Mutational analysis of a nanobody designed against Bacillus subtilis frataxin

The target is frataxin, an intracellular iron chaperone from Bacillus subtilis. The site is a mostly helical surface with adjoining loops, and the binder is a 117-residue nanobody. All structures and binding outcomes described here come from computation rather than experiment.

Target sequence: MDVFSEYLAGIADPFHRERTEEVLTWIKNKYPNLHTEIKWNQPMFTDHGTFIIGFSVSKKHLAVAPEKVTIAHVEDDIVKAGYDYTEQLIRIPWNGPVDYTLLEKMIEFNILDKADCSTFWRK

Starting nanobody: QLQLVESGGGLVQAGGSLRLSCTASGSIRTMGWFRQGPGKEREFVAYIEWSGGTTYYADSVKGRFTISRDNAKNTLYLQMNSLKSEDTAVYYCAALFYNPNGLQIVWGKGTRVTVSS

This is the structural model for those sequences.
Amino acid sequence: MDVFSEYLAGIADPFHRERTEEVLTWIKNKYPNLHTEIKWNQPMFTDHGTFIIGFSVSKKHLAVAPEKVTIAHVEDDIVKAGYDYTEQLIRIPWNGPVDYTLLEKMIEFNILDKADCSTFWRK
Amino acid sequence: QLQLVESGGGLVQAGGSLRLSCTASGSIRTMGWFRQGPGKEREFVAYIEWSGGTTYYADSVKGRFTISRDNAKNTLYLQMNSLKSEDTAVYYCAALFYNPNGLQIVWGKGTRVTVSS
Repeated sequence: MDVFSEYLAGIADPFHRERTEEVLTWIKNKYPNLHTEIKWNQPMFTDHGTFIIGFSVSKKHLAVAPEKVTIAHVEDDIVKAGYDYTEQLIRIPWNGPVDYTLLEKMIEFNILDKADCSTFWRK
Repeated sequence: QLQLVESGGGLVQAGGSLRLSCTASGSIRTMGWFRQGPGKEREFVAYIEWSGGTTYYADSVKGRFTISRDNAKNTLYLQMNSLKSEDTAVYYCAALFYNPNGLQIVWGKGTRVTVSS
């Protein structure tokens, strides 16, 4: 995973690094059409130049950024997964399971909803 | 070879109703409707999830349009009520499909809706 390798090496906690690598690799394998890149020191996936989903690391969780519209769309699924969230971020605790169905819903919603989006962010 | 075939377009007076259909030739995941008005870029209209029918609508159609799907028939519907002249457009069905190159969007040919006063 060449584009993410330097970012992952910068994660000091080996369990956080392994979990983050597992999630990023899973997305790359399931959605090979998405472009992978680092922006603002965060790993992210884009499609035809528009943002789809991004990640960041903290002491307590892996943060997921799918844009505000998408959080509102999947709010019931976030609650069922037991995750904390804000209007802009979903917080996946390091010591709990990753809800991959929730990730699928967010990614696929953004791919279709942003099919004609010509800007990096939603307007 | 996935194909999407739209139907149900036509001429209708303002305030009227139309029901669009989109039939897929294979298994589909997430589906939606888009439209392109005269001289405009194509815009999103409505979306329905593969996993249970959670829906999402553009602000311009909320409360007037209803998206639904019949998974047994591989068919997507758009019920359009209280139609306005600004709803005049070619309406396109779109769906997400897996193929050997990953998950891709497939588009139908479109069906024309004209709303007259």

Residues are numbered sequentially along each chain, not by an antibody scheme. On the target, Phe109, Ile111, Leu112 and Ala115 form a nonpolar patch bordered by His73, Lys105, Glu108, Asp113 and Asp116, with the stretch from Lys30 to Asn33 to one side. Each variant is made from the best design so far.

The first variant, Q104S, replaces a glutamine that only grazes target Asn33. Relative to the starting design, the predicted interaction is neither stronger nor weaker, and the mutation is not kept. The variant cannot be placed reliably on the target, so the serine's contacts are unknown.

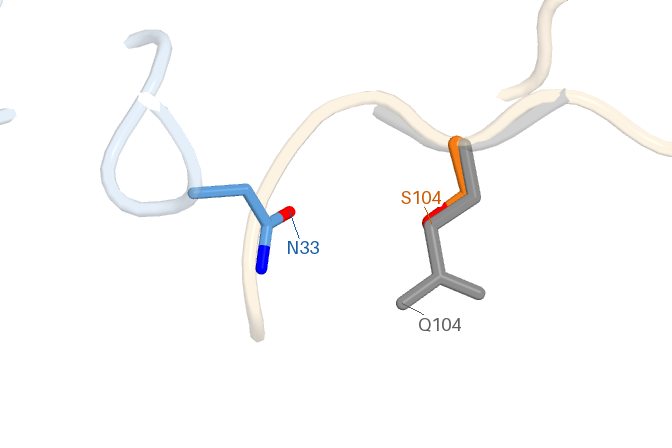
Q104S near target Asn33, with the old side chain in gray, the new one in orange and the target in blue. Dashes in these pictures mark polar contacts in a single prediction; some don't hold up in repeat predictions, and the text doesn't count them.

R29S+M31A+Q104K replaces an arginine that forms a salt bridge with target Glu108, and two residues in marginal contact with target Leu112 and Asn33. Predicted affinity stands below that of the starting design. No dependable pose emerges. Loss of the salt bridge is a plausible cause, although R29S is not tested alone.

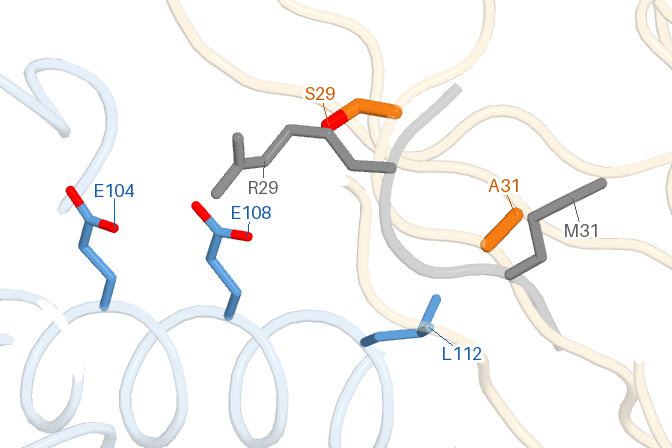
R29S and M31A with target Glu104, Glu108 and Leu112.

R29N+Y47Q+G102Y changes the same arginine, a tyrosine lying against target His73, Phe109 and Leu112, and a glycine near target Pro32 and Asn33. The model suggests that affinity is lower than before. The binding geometry is uncertain, but giving up both a charge pair and aromatic packing could account for the decline.

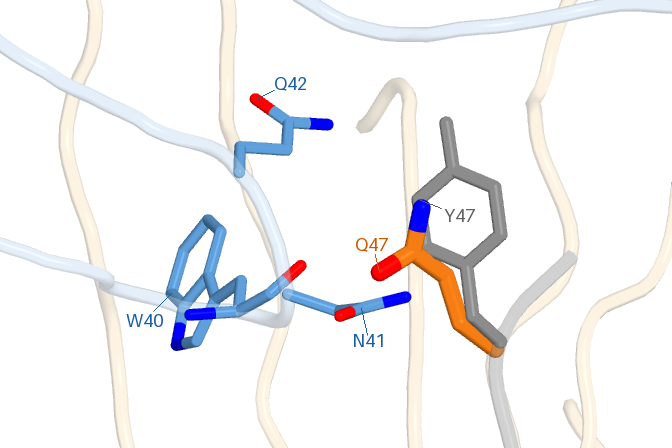
Y47Q with target Trp40, Asn41 and Gln42, the old binder superimposed on the new pose.

T30S+T54S+Q104K alters three lightly engaged binder residues: Thr30 near target Glu108 and Leu112, Thr54 near target His73, and Gln104 near target Asn33. The modelled interaction becomes much stronger, and this variant is now the best design so far. Both serines make only slight contact and the lysine has no steady partner, while binder Glu49 and Trp50 lose hydrogen bonds to target His73 and Glu108. These contacts do not explain the gain, and all three mutations are carried forward without individual credit.

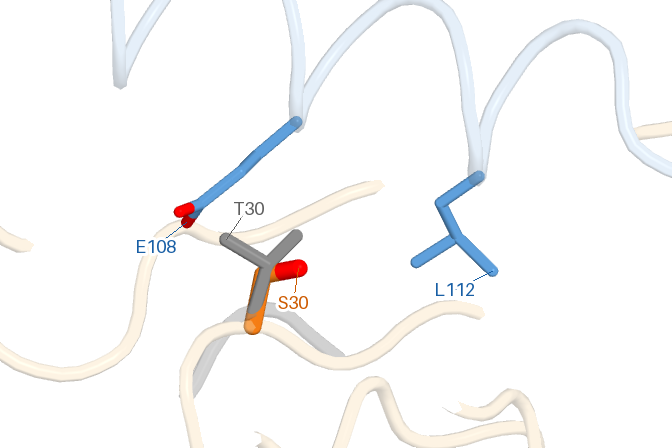
T30S with target Glu108 and Leu112.

L96Y puts an aromatic ring in place of a leucine that rests on target Glu108 and Leu112. Computed affinity falls far below that of the best design so far. The complex has no well-defined pose, perhaps because the larger, more rigid tyrosine does not fit against the target helix.

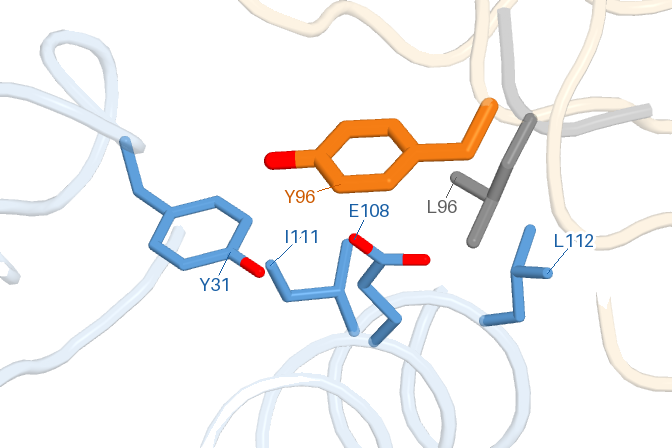
L96Y with target Tyr31, Glu108, Ile111 and Leu112.

S30L+L96E+I105W changes that leucine, a serine near target Leu112, and an isoleucine covering target Ile111, Leu112 and Ala115. The model puts affinity much lower than before and gives no reliable placement. Glutamate could be repelled by target Glu108, and the two larger side chains could crowd the interface, but these effects are not separated.

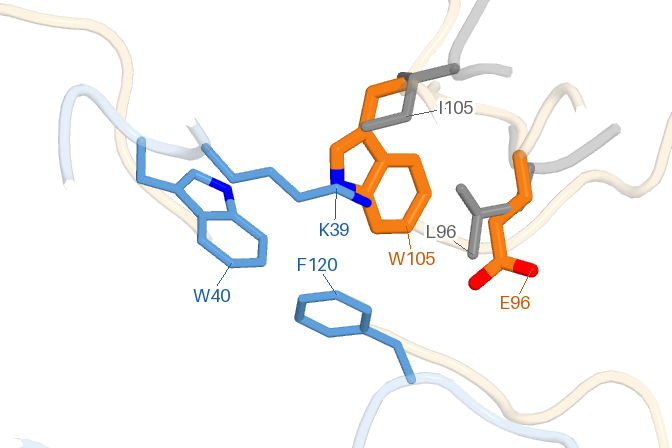
I105W and L96E with target Lys39, Trp40 and Phe120, the old binder superimposed on the new pose.

M31V+Y47L replaces a methionine that brushes target Leu112 and the tyrosine on target His73, Phe109 and Leu112. The predicted interaction is about as strong as before, and neither mutation is kept. Binder Leu47 retains target Phe109 and Leu112 and trades His73 for Asp113, while binder Glu49 picks up a hydrogen bond to that histidine. Leucine appears able to supply much of the ring's nonpolar packing.

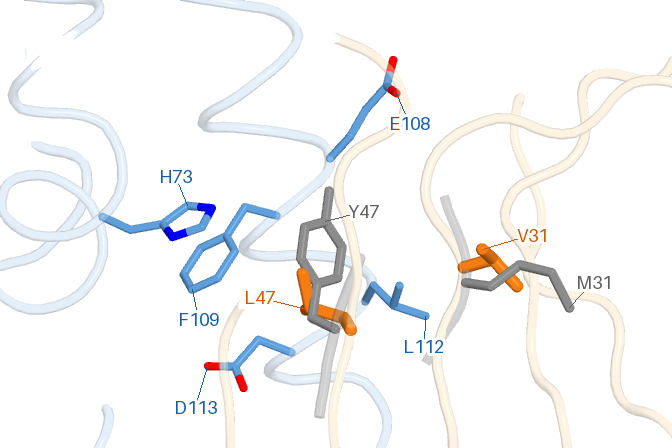
Y47L and M31V with target His73, Glu108, Phe109, Leu112 and Asp113.

Y47E substitutes an acid for the same tyrosine, next to target Phe109 and Leu112. Expected affinity stands far below that of the best design so far. The pose is unresolved. A carboxylate is costly to bury against nonpolar side chains, which probably explains the loss.

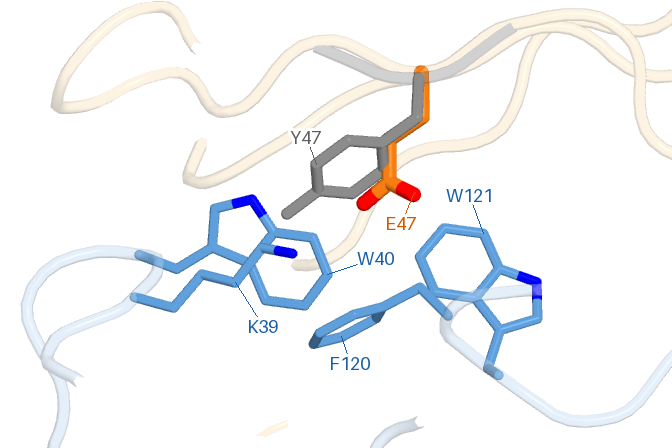
Y47E with target Lys39, Trp40, Phe120 and Trp121, the old binder superimposed on the new pose.

Y47I places isoleucine where the tyrosine meets target His73, Phe109 and Leu112. The model suggests that this lowers affinity. Isoleucine reaches the same target residues as leucine did, but binder Leu103 loses its backbone hydrogen bond with target Asn33. Branching close to the backbone may shift how the nanobody sits, so shape seems to matter as well as hydrophobicity.

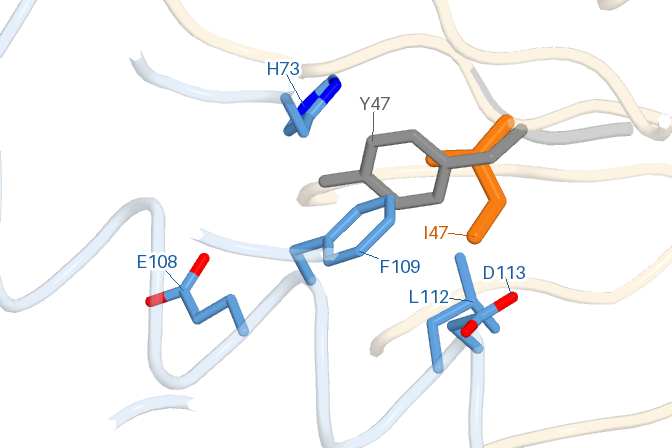
Y47I with target His73, Glu108, Phe109, Leu112 and Asp113.

Y56I+L96M+I105M replaces a tyrosine on target Val69 and Phe109, along with the leucine and isoleucine that both contact target Leu112. The computed interaction is much weaker, with no trustworthy pose. All three replacements are nonpolar, which again points to fit, although no single mutation can be blamed.

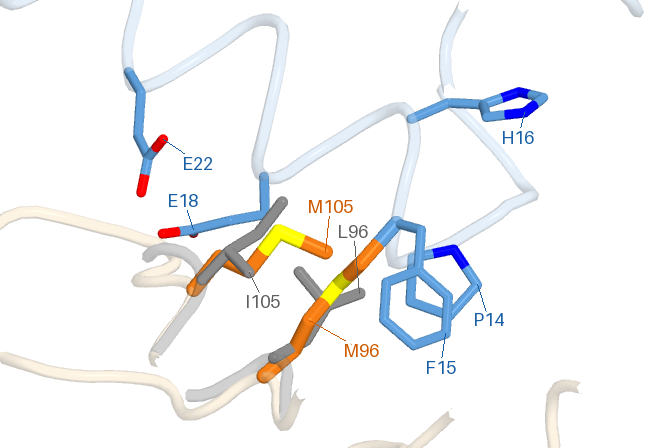
I105M and L96M with target Pro14, Phe15, His16, Glu18 and Glu22, the old binder superimposed on the new pose.

I105W, now alone, enlarges the residue covering target Ile111, Leu112 and Ala115. Predicted affinity is far below that of the best design so far, and the nanobody has no clear position on the target. The double ring of tryptophan is probably too bulky for this spot.

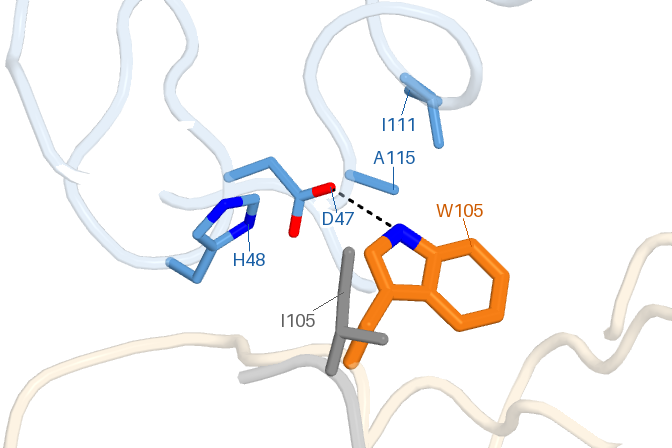
I105W with target Asp47, His48, Ile111 and Ala115, the old binder superimposed on the new pose.

T55Q lengthens a residue that only skims target His73. In the model, affinity ends up lower than before. The glutamine stays peripheral, while binder Glu49 gains packing and a hydrogen bond with target His73 but also approaches target Asp77. Repulsion between the two acids may outweigh the added contacts.

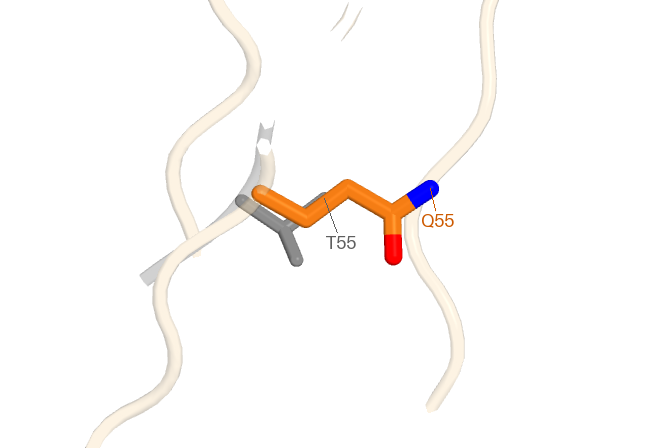
T55Q, with no target residue close enough to be drawn.

G32Y+Y56N replaces a glycine just within reach of target Leu112 and the tyrosine on target Val69 and Phe109. The pair makes the predicted interaction much weaker. New contacts cannot be assigned with confidence, and either crowding at binder position 32 or lost packing at 56 could be responsible.

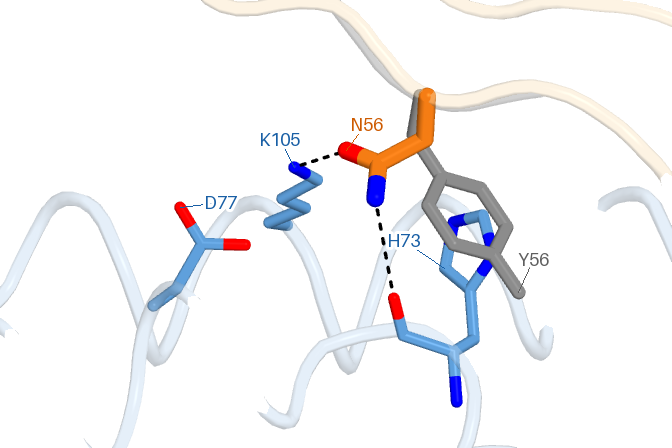
Y56N with target His73, Asp77 and Lys105, the old binder superimposed on the new pose.

N101S shortens an asparagine in light contact with target Pro32 and Asn33. Computed affinity is about level with that of the best design so far, which is retained. The serine just reaches target Pro32, and packing elsewhere shows both gains and losses, consistent with a minor role for this side chain.

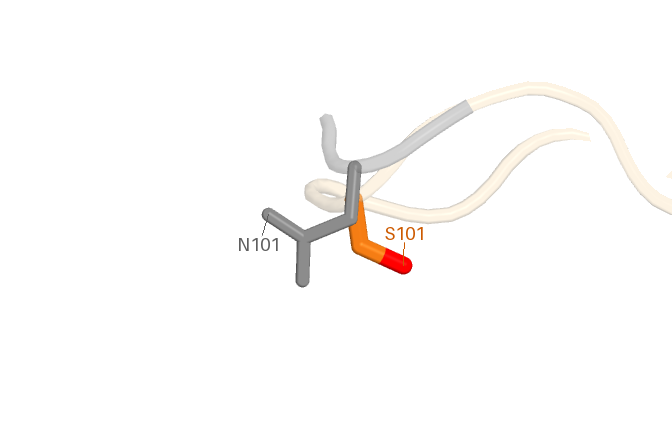
N101S, with no target residue close enough to be drawn.

L103T+I105F replaces a leucine that lies on target Tyr31 and Glu108 and has a backbone hydrogen bond with target Asn33, together with the isoleucine on target Ile111, Leu112 and Ala115. The model suggests much higher affinity, and both mutations are carried forward. Binder Thr103 stays against target Tyr31 and hydrogen bonds to the backbone of target Lys30 through both its own backbone and its hydroxyl. Binder Phe105 covers the same residues as the isoleucine, and binder Ser30 gains hydrogen bonds with target Glu108. The added polar anchoring is a likely contributor, but the two mutations are not tested separately.

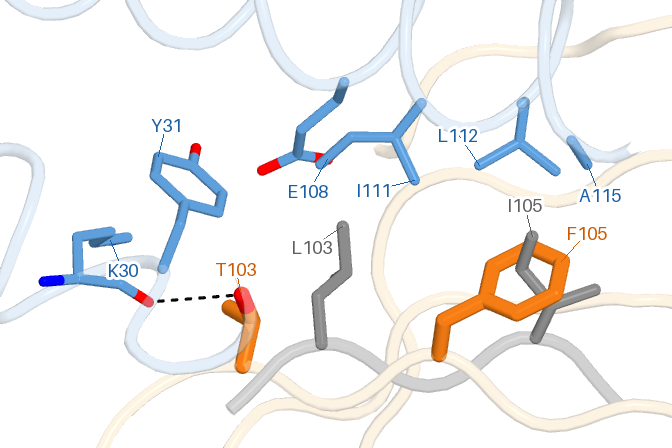
L103T and I105F with target Lys30, Tyr31, Glu108, Ile111, Leu112 and Ala115.

E49I replaces a glutamate that now forms a salt bridge with target Lys105. Relative to the best design so far, the modelled interaction is much weaker, and no convincing pose is found. Isoleucine cannot pair with the lysine, which suggests that the salt bridge matters.

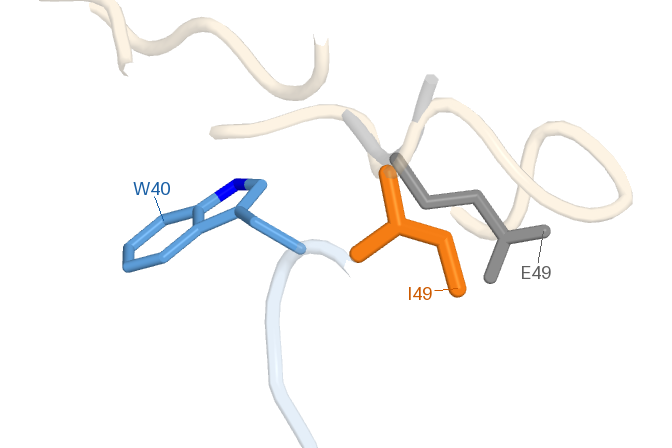
E49I with target Trp40, the old binder superimposed on the new pose.

W50G+L96I+F105L changes a tryptophan spanning target Glu104, Lys105 and Glu108, the leucine on target Glu108, Ile111 and Leu112, and the phenylalanine on target Ile111, Leu112 and Ala115. Predicted affinity stands far below that of the best design so far. In the binder, Gly50 has no stable contact, Ile96 keeps the leucine's partners, and Leu105 no longer reaches target Ala115. Loss of the broad tryptophan surface is a reasonable explanation, though it is not isolated.

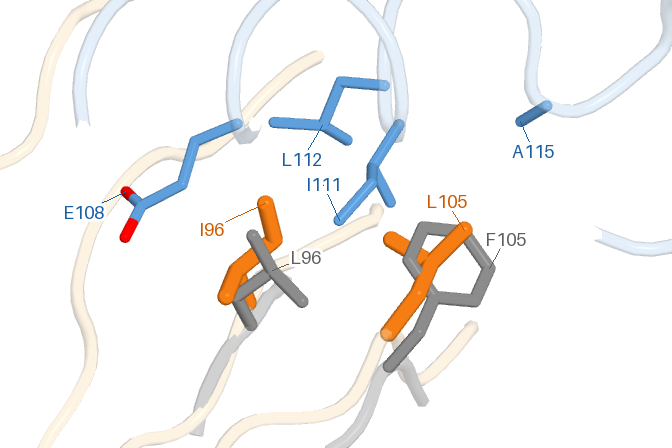
L96I and F105L with target Glu108, Ile111, Leu112 and Ala115.

E49D+L96A+T103D alters the glutamate paired with target Lys105, the same leucine, and the threonine bonded to target Lys30. The model leaves affinity much lower than before. Binder Asp49 scarcely reaches the lysine at 105, Ala96 has no lasting contact, and Asp103 exchanges target Lys30 and Tyr31 for a backbone hydrogen bond with target Asn33. Shorter side chains at 49 and 96 seem unable to span the gap, and any of the three changes could contribute.

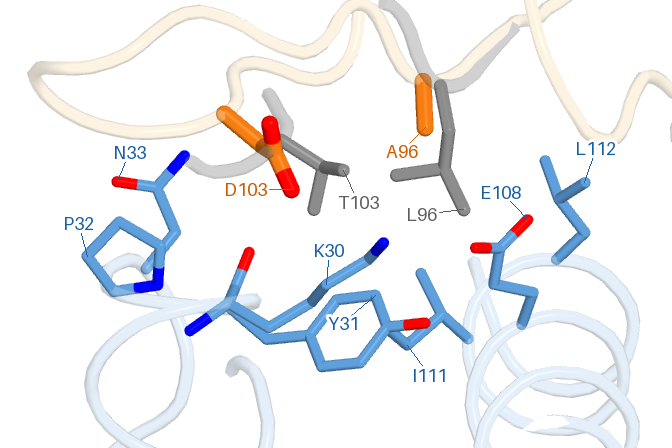
T103D and L96A with target Lys30 to Asn33, Glu108, Ile111 and Leu112.

F105L, on its own, replaces the ring lying on target Ile111, Leu112 and Ala115. The predicted interaction is slightly stronger, and the mutation is kept. The leucine retains only target Leu112, while binder Tyr56 regains target Val69 and binder Trp107 loses target Asp116, so the contacts offer no clear reason for the gain. The result does suggest that the decline with W50G+L96I+F105L involves the other two mutations.

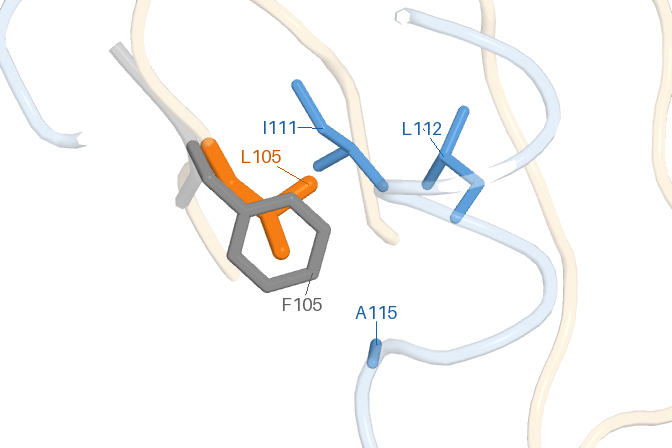
F105L with target Ile111, Leu112 and Ala115.

This last variant is the best design overall. It differs from the start by T30S+T54S+L103T+Q104K+I105L, has a confidently modelled interface, and is predicted to bind much more strongly than the starting nanobody.

Final nanobody: QLQLVESGGGLVQAGGSLRLSCTASGSIRSMGWFRQGPGKEREFVAYIEWSGGSTYYADSVKGRFTISRDNAKNTLYLQMNSLKSEDTAVYYCAALFYNPNGTKLVWGKGTRVTVSS

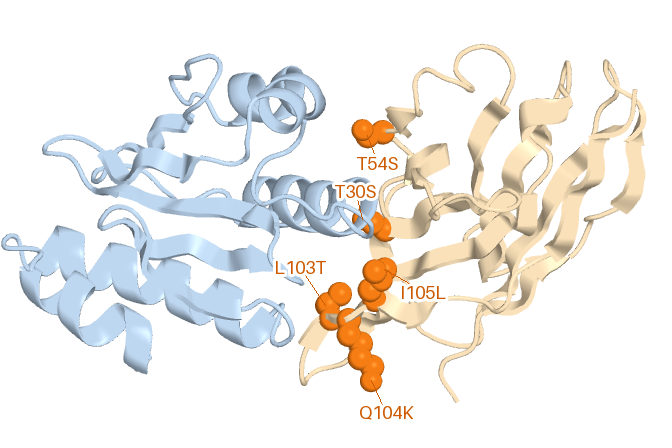
The final complex, with the target in pale blue, the binder in pale orange and the side chains that differ from the start as orange spheres.

The predictions favor a binder that surrounds target Phe109, Ile111, Leu112 and Ala115 with well-fitted nonpolar and aromatic side chains, here Phe34, Tyr47, Tyr56, Leu96, Leu105 and Trp107. Binder position 47 suits tyrosine, or leucine in the one combination tried. Position 105 accepts isoleucine, phenylalanine or leucine, whereas every variant that replaces Leu96 fares much worse, though only L96Y does so alone.

Around this patch, the predictions favor long side chains of complementary charge: binder Arg29 for target Glu104 and Glu108, binder Glu49 for target Lys105, and binder Arg42, which is never varied, for target Asp116. They also favor keeping binder Trp50 across the helix, with small hydroxyl residues at binder positions 30, 54 and 103 facing target Glu108, His73 and Lys30, although those three arrive only in combinations. The changes to avoid in the binder are an acid or isoleucine at 47, tyrosine at 96, tryptophan at 105, glutamine at 55, and loss of the salt bridge at 49 or, less certainly, at 29.